Side chain choices in a minibinder against a putative Mucilaginibacter membrane protein

The target, a putative membrane protein from Mucilaginibacter: MKNKIFFIPLIAVGLLQACSSSEADKGADSTEVLADNGPVAEQSNVSSPAAADTAFANKAAISGMAEVALGKMAAAKGVSAEVKNFGNMMVKDHSMANEELMGIAKNKNITLPTGLDAEHQAKSDSLSKLSGKAFDEGYIKVMKEGHNKTLAIMNQEANGGQDAELKAFAAKTAPVVKHHLDELQSMK

The 65-residue starting binder: MNFDDEYFQELLKRAEKKYPKYVKKAIKESDAPPPYAILMMAMKYASKEDYKELSKEFREELKEI

The two are predicted to dock like this:
């Protein structure tokens, strides 16, 4: 990392800053919400997302972005074919899930985070410093831990959520995450 | 092979041509982000109607991976 510009903007800082700036700089949207023209149906025909469903959507969005970012890193830096191929699968499967979640959130007026939280950023930073076999081993460990947590989050929403679309998304995504875990378990 | 160079860069060029407003906003709100991040933010900014088209192209490109 000789040039701070090339490494910092690639993954986390730009996404976090853009998300914050975009929401803050659009203060006109808060004025439009003040008009309250849409919420008239909030009690009868259109249910607001429950806090638990919104919390799920935020956690799923962060997890999915992390899996894509780390998958891209593995495809580039991994040395074994298994790790590189798994990285590509992470980008493909989680990008598709991320887009589906964004579509649901857009229809429900849920604002999703567009950057990593501190925990996932720290994992990304740690992996970025590794190379060779050490990178492959660290990546597999991080992916196993992350996918176990994500599977639990998906099952919790599928079984206990209130929003039908988010529950269906979680129920659909859980077996995809389980398949990823099975692939990871077959690796050394 | 760089994943961003093959799949998301080409899709980003097409999205910029068809939806320059969303892509321009995504670039302005970011500090040199990768093509994937620009595309995700552009989809976030898109109207519900434009999102359907942009999302369809995004999903089709993912099948090539």
């Amino acid at each position: 990392m000789k040039n701070k510009i090339f490494f910092i903007p690639l993954i986390a800082v730009g996404l976090l800053q853009a998300c914050s700036s975009s929401e803050a700089d659009k203060g006109a949207d808060s004025t439009e919400v003040l008009a309250d023209n849409g919420p008239v149906a909030e009690q009868s025909n259109v249910s607001s997302p429950a806090a638990a469903d919104t919390a799920f959507a935020n956690k799923a969005a962060i997890s999915g972005m992390a899996e894509v970012a780390l998958g891209k890193m593995a495809a580039a830096k991994g040395v074994s074919a298994e790790v590189k191929n798994f990285g590509n699968m992470m980008v493909k499967d989680h990008s598709m899930a991320n887009e589906e979640l964004m579509g649901i959130a857009k229809n429900k007026n849920i604002t999703l985070p567009t950057g990593l939280d501190a925990e996932h950023q720290a994992k990304s930073d740690s992996l970025s410093k590794l190379s060779g076999k050490a990178f492959d081993e660290g990546y597999i460990k991080v992916m196993k831990e992350g996918h176990n947590k994500t599977l639990a989050i998906m099952n919790q929403e599928a079984n206990g959520g209130q929003d039908a679309e988010l529950k269906a998304f979680a129920a659909k995504t859980a077996p995809v995450v389980k398949h990823h875990l099975d692939e990871l378990q077959s690796m050394k | 092979m760089n994943f961003d160079d093959e799949y998301f860069q080409e899709l980003l060029k097409r999205a910029e041509k068809k939806y320059p407003k969303y892509v321009k906003k995504a670039i302005k709100e970011s500090d040199a982000p990768p093509p994937y991040a620009i595309l995700m933010m552009a989809m976030k900014y898109a109207s519900k109607e434009d999102y359907k088209e942009l999302s369809k192209e995004f999903r089709e490109e993912l099948k090539e991976i």

The site is mostly helical. It runs along the target from N88 to K106, with M65, V68 and the loop around T114 alongside, and the binder meets it mainly through helices 3 and 4. Below, M65 and higher numbers are target residues, and lower numbers are the binder's. All structures and binding effects are model predictions, so experiments might show something different. Each design mutates the best one so far, the incumbent, and its mutations are kept only if it takes over that role.

The first design combines K25R and S55Y. K25 in helix 2 has no stable target contact, while S55 in helix 4 hydrogen-bonds to the target's E99. Predicted binding is weaker, and the start remains the incumbent. The variant cannot be placed reliably on the target. Tyrosine may be too bulky beside E99, but K25R could also contribute.

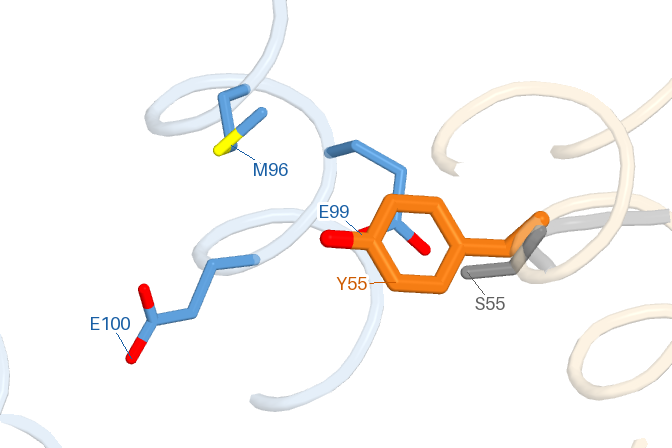
S55Y is overlaid on the earlier pose near target M96, E99 and E100, with the old side chain gray, the new one orange and target residues blue. In every panel, a dashed line is a polar contact in that particular model; only those that persist from model to model count as bonds in the text.

K44Q changes a helix 3 lysine that lies against the target's M102 and T114 and makes a backbone hydrogen bond to K106. This design is a better predicted binder and becomes the incumbent. Q44 keeps M102 and K106, trades T114 for T111 and L112, and hydrogen-bonds to the L112 backbone. The pose shifts, bringing the binder's Y36 and M40 onto M65 and taking K48 off K106. A neutral amide probably suits the exposed backbone of this loop.

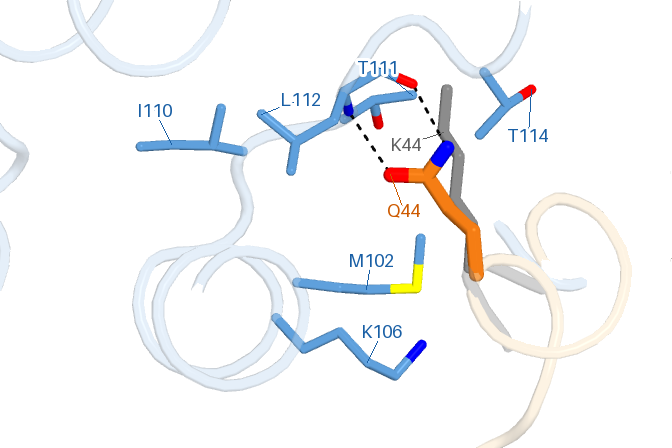
K44Q is shown in the new pose with target M102, K106, T111, L112 and T114.

N2K and F3Y alter the binder's opening loop. N2 only grazes the target's N88, whereas F3 now contacts N88, V91 and K92, with a backbone hydrogen bond to N88. Predicted binding is improved, and both mutations carry forward. The new residues touch the same partners, although the pose moves again and the binder's F8 loses a contact with K72. The contacts do not explain the gain.

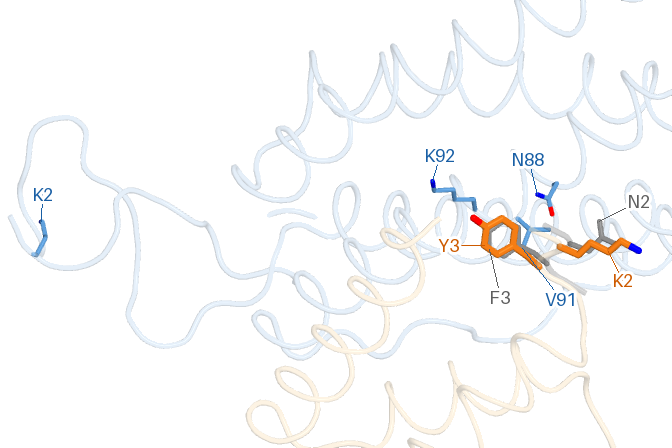
F3Y and N2K are shown near target N88, V91 and K92.

Y45Q replaces a helix 3 tyrosine that just brushes the target's K106. The design scores below the incumbent. Glutamine brushes K106 too, so the interface offers no clear reason.

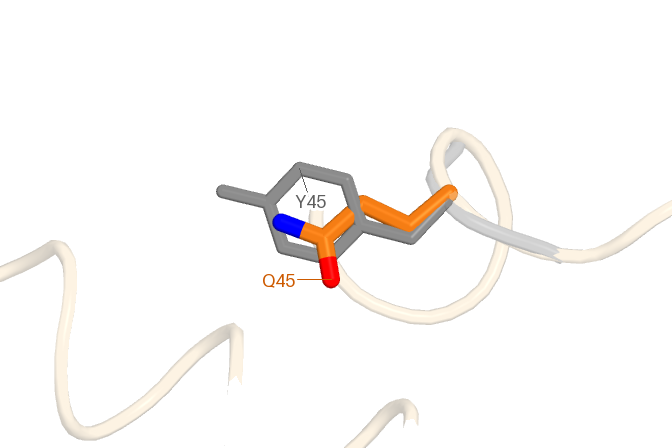
Y45Q is shown with the old binder overlaid on the new pose.

Y36H comes next, paired with Y45K at that same peripheral position. Y36, also in helix 3, rests against the target's M65, V68 and S95 and hydrogen-bonds to N98. Predicted binding is much weaker. H36 retains M65 and V68 but loses S95 and N98, and K45 has no lasting contact. Histidine may be too short to span the patch, though changing Y45 could account for some of the drop.

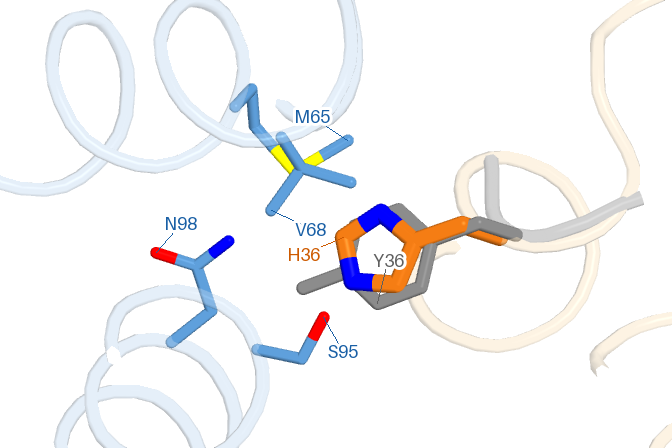
Y36H is shown with target M65, V68, S95 and N98.

A37E lengthens a helix 3 residue that scarcely reaches the target's M65 and T114. The mutation is expected to help and joins the incumbent. E37 settles against M65, and the binder's M40 gains T114. No salt bridge appears, so the benefit may come from the carbon portion of glutamate filling space beside the methionine.

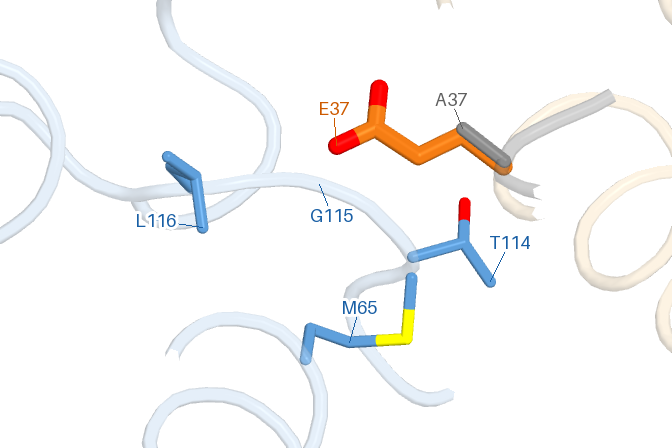
A37E is shown with target M65, T114, G115 and L116.

Y51L changes a helix 4 tyrosine that covers the target's M102, G103 and K106 and hydrogen-bonds to E99 and to the backbones of E99 and G103. Predicted binding is reduced. Leucine touches only M102 and K106, without the hydrogen bonds, and the binder's M40 loses M102. Glycine leaves a flat spot on a helix, and a ring probably covers G103 better than a shorter, branched side chain can.

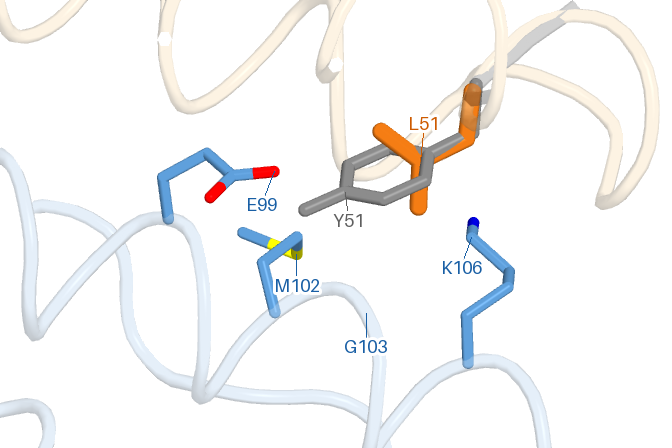
Y51L is shown with target E99, M102, G103 and K106.

The next design carries Y3E and K63S. Y3 sits on the target's N88, V91 and K92, while K63 in helix 4 is marginally in contact with M96. It is a poorer predicted binder. E3 leaves its patch, giving up the backbone hydrogen bond to N88, and S63 merely skims K92. A likely cause is that charged glutamate cannot replace a ring against the hydrophobic V91, but the two mutations are not separated.

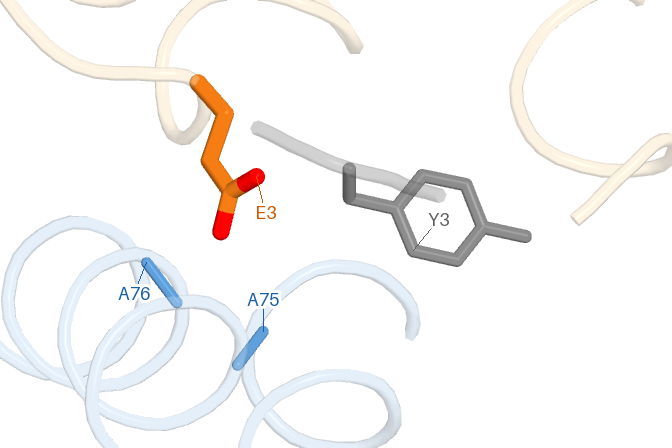
Y3E is shown in the new pose near target A75 and A76.

Y3F restores the original ring at that patch, alongside M40I. M40 in helix 3 reaches the target's M65, N98, M102 and T114. The pair is expected to hurt. F3 keeps the tyrosine's contacts, but I40 loses N98 and M102, while the binder's E37 and Q44 lose packing against M65 and L112, respectively. Beta-branched isoleucine plausibly lacks methionine's reach and flexibility, although an effect of Y3F cannot be excluded.

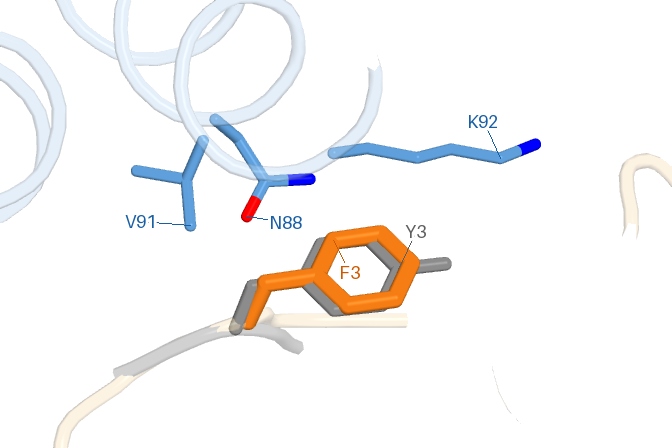
Y3F is shown with target N88, V91 and K92.

R59K swaps a helix 4 arginine that leans on the target's E99 and forms a salt bridge with it. Predicted binding is essentially unchanged, so the incumbent keeps arginine. Lysine still touches E99 without the salt bridge, suggesting that this ion pair adds little.

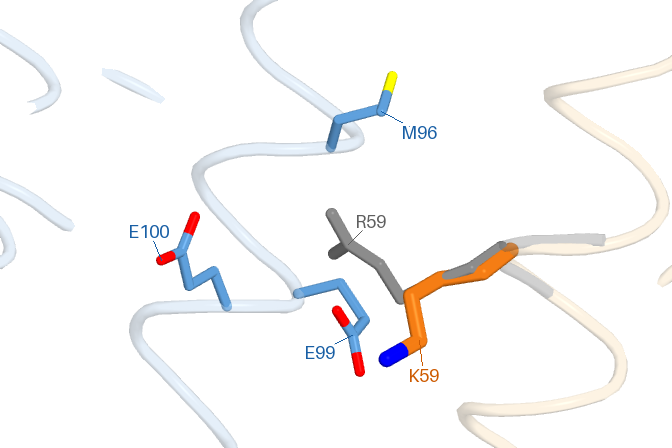
R59K is shown with target M96, E99 and E100.

Y36H returns with E37Q. Both old residues contact the target's M65, and Y36 also engages V68, S95 and N98. The design scores far below the incumbent. H36 holds only V68, while Q37 leaves M65 and hydrogen-bonds to the T114 backbone. Both designs containing H36 fall sharply, which points to tyrosine's length and hydroxyl, though neither tests that mutation alone.

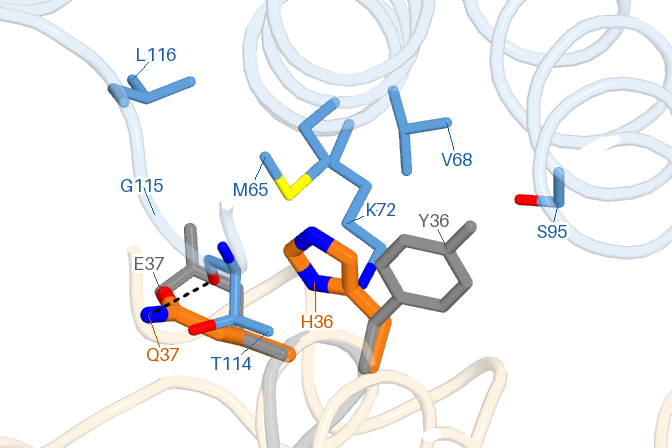
Y36H and E37Q are shown with target M65, V68, S95 and T114.

E61A and K63E both sit in helix 4, where E61 makes no persistent contact and K63 lightly touches the target's M96. Predicted binding is stronger, giving a new incumbent. A61 stays off the interface, while E63 lies against M96 and forms a salt bridge with K92. Placing a negative charge near that target lysine is a plausible explanation, and alanine's preference for helices may contribute too.

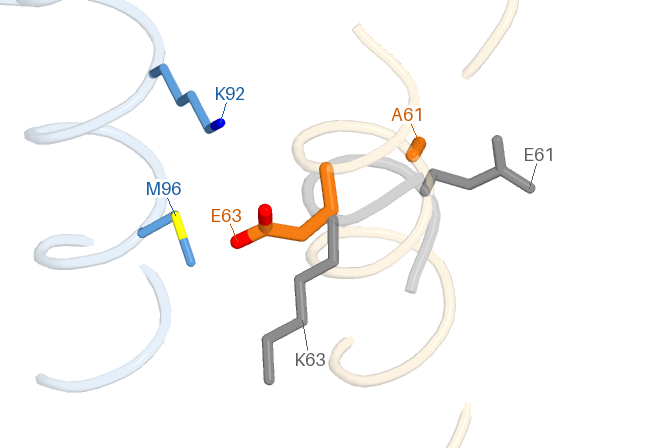
K63E and E61A are shown with target K92 and M96.

M41Q and Y51F change a helix 3 methionine touching the target's T114 and the tyrosine that hydrogen-bonds to E99 and G103. The design scores about level with the incumbent and is not kept. Q41 still touches T114, and F51 loses the hydrogen bonds but covers M102, G103 and K106. Set beside Y51L, this suggests that the ring matters more than its hydroxyl.

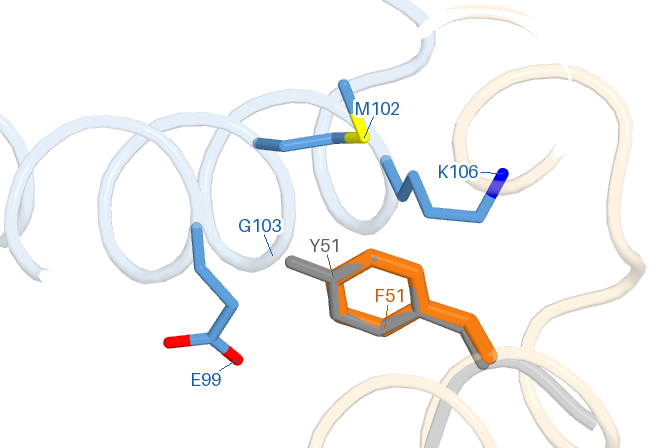
Y51F is shown with target E99, M102, G103 and K106.

Another design makes the same Y51F swap with E49K, at a helix 4 position without regular target contact. Predicted binding is again about the same, and the incumbent stands. K49 finds no steady partner, and F51 covers the same three residues, supporting the idea that ring packing is enough here.

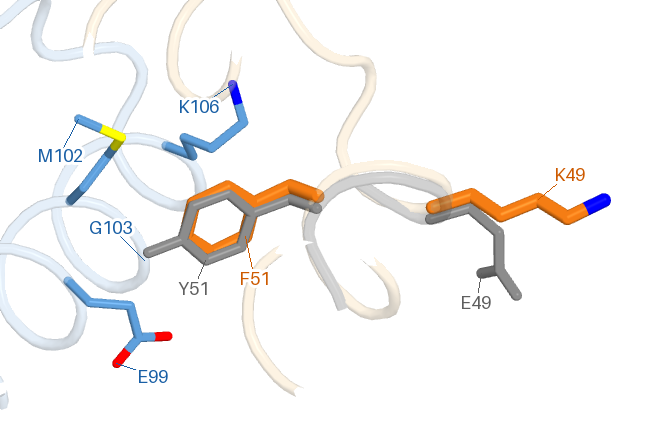
Y51F and E49K are shown with target E99, M102, G103 and K106.

Q44H replaces the glutamine that contacts the target's M102, K106, T111 and L112 and bonds to the L112 backbone. Predicted binding is greatly reduced. Like the original lysine, H44 contacts M102, K106 and T114 but misses T111 and L112. The binder's Y36, E37 and M40 all lose M65, and a new salt bridge from E37 to K72 does not compensate. Glutamine's hold on the loop probably helps seat helix 3 against M65.

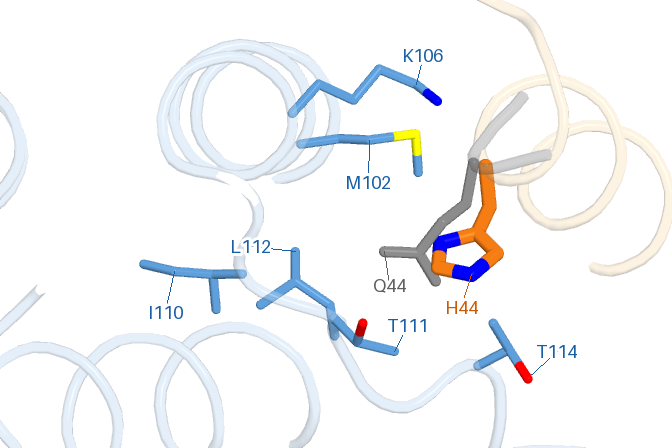
Q44H is shown with target M102, K106, T111, L112 and T114.

S47M changes a serine in the loop between helices 3 and 4 that has only a glancing contact with the target's K106. This is a much poorer predicted binder, with no dependable pose from which to read contacts. Serine often caps the start of a helix, so methionine might disturb the turn into helix 4, but that is conjecture.

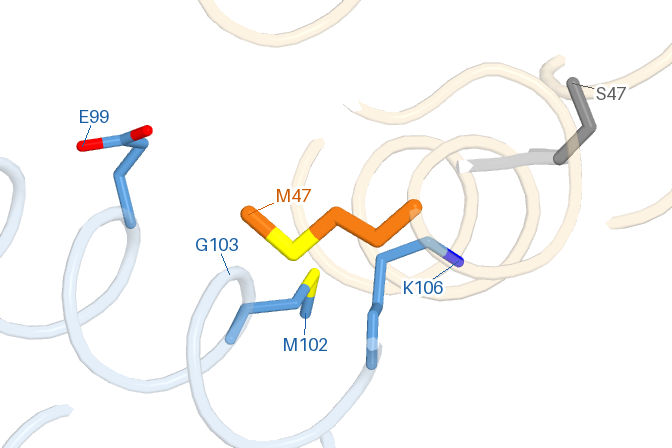
S47M is overlaid on the earlier pose near target E99, M102, G103 and K106.

The best design overall carries N2K, F3Y, A37E, K44Q, E61A and K63E. It scores far above the start, and its interface is predicted with confidence.

Its sequence: MKYDDEYFQELLKRAEKKYPKYVKKAIKESDAPPPYEILMMAMQYASKEDYKELSKEFREALEEI

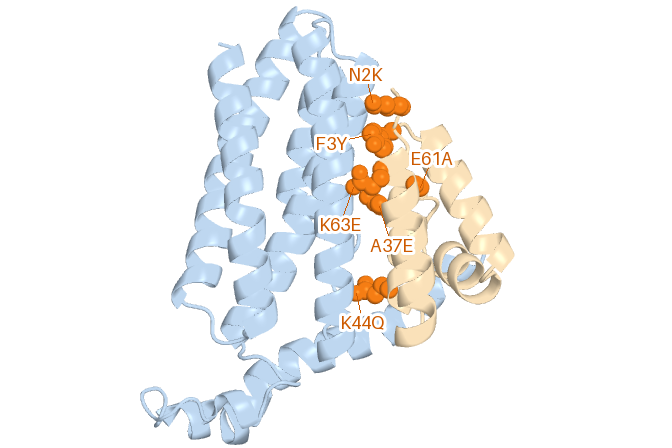
The final complex is shown with the target pale blue, the binder pale orange and side chains that differ from the start as orange spheres.

Against this target, the predictions favor a binder whose helix 3 lies against M65 and holds the neighboring loop. That means glutamine at 44 for the L112 backbone, glutamate at 37 beside M65, and probably tyrosine at 36 and flexible methionine at 40 to reach N98. On helix 4, they favor an aromatic ring at 51 over G103 and probably an acid at 63 near K92, while arginine or lysine serves at 59. The binder's F58 and L62 also pack around S95, though neither is varied. An aromatic residue at 3 appears to suit V91 and K92.

The predictions argue against histidine at 44, leucine at 51, glutamine at 45 and methionine at 47, even though the last two positions hardly meet the target. On the less direct evidence of paired mutations, they also disfavor histidine at 36, isoleucine at 40, glutamate at 3 and tyrosine in place of the small serine at 55.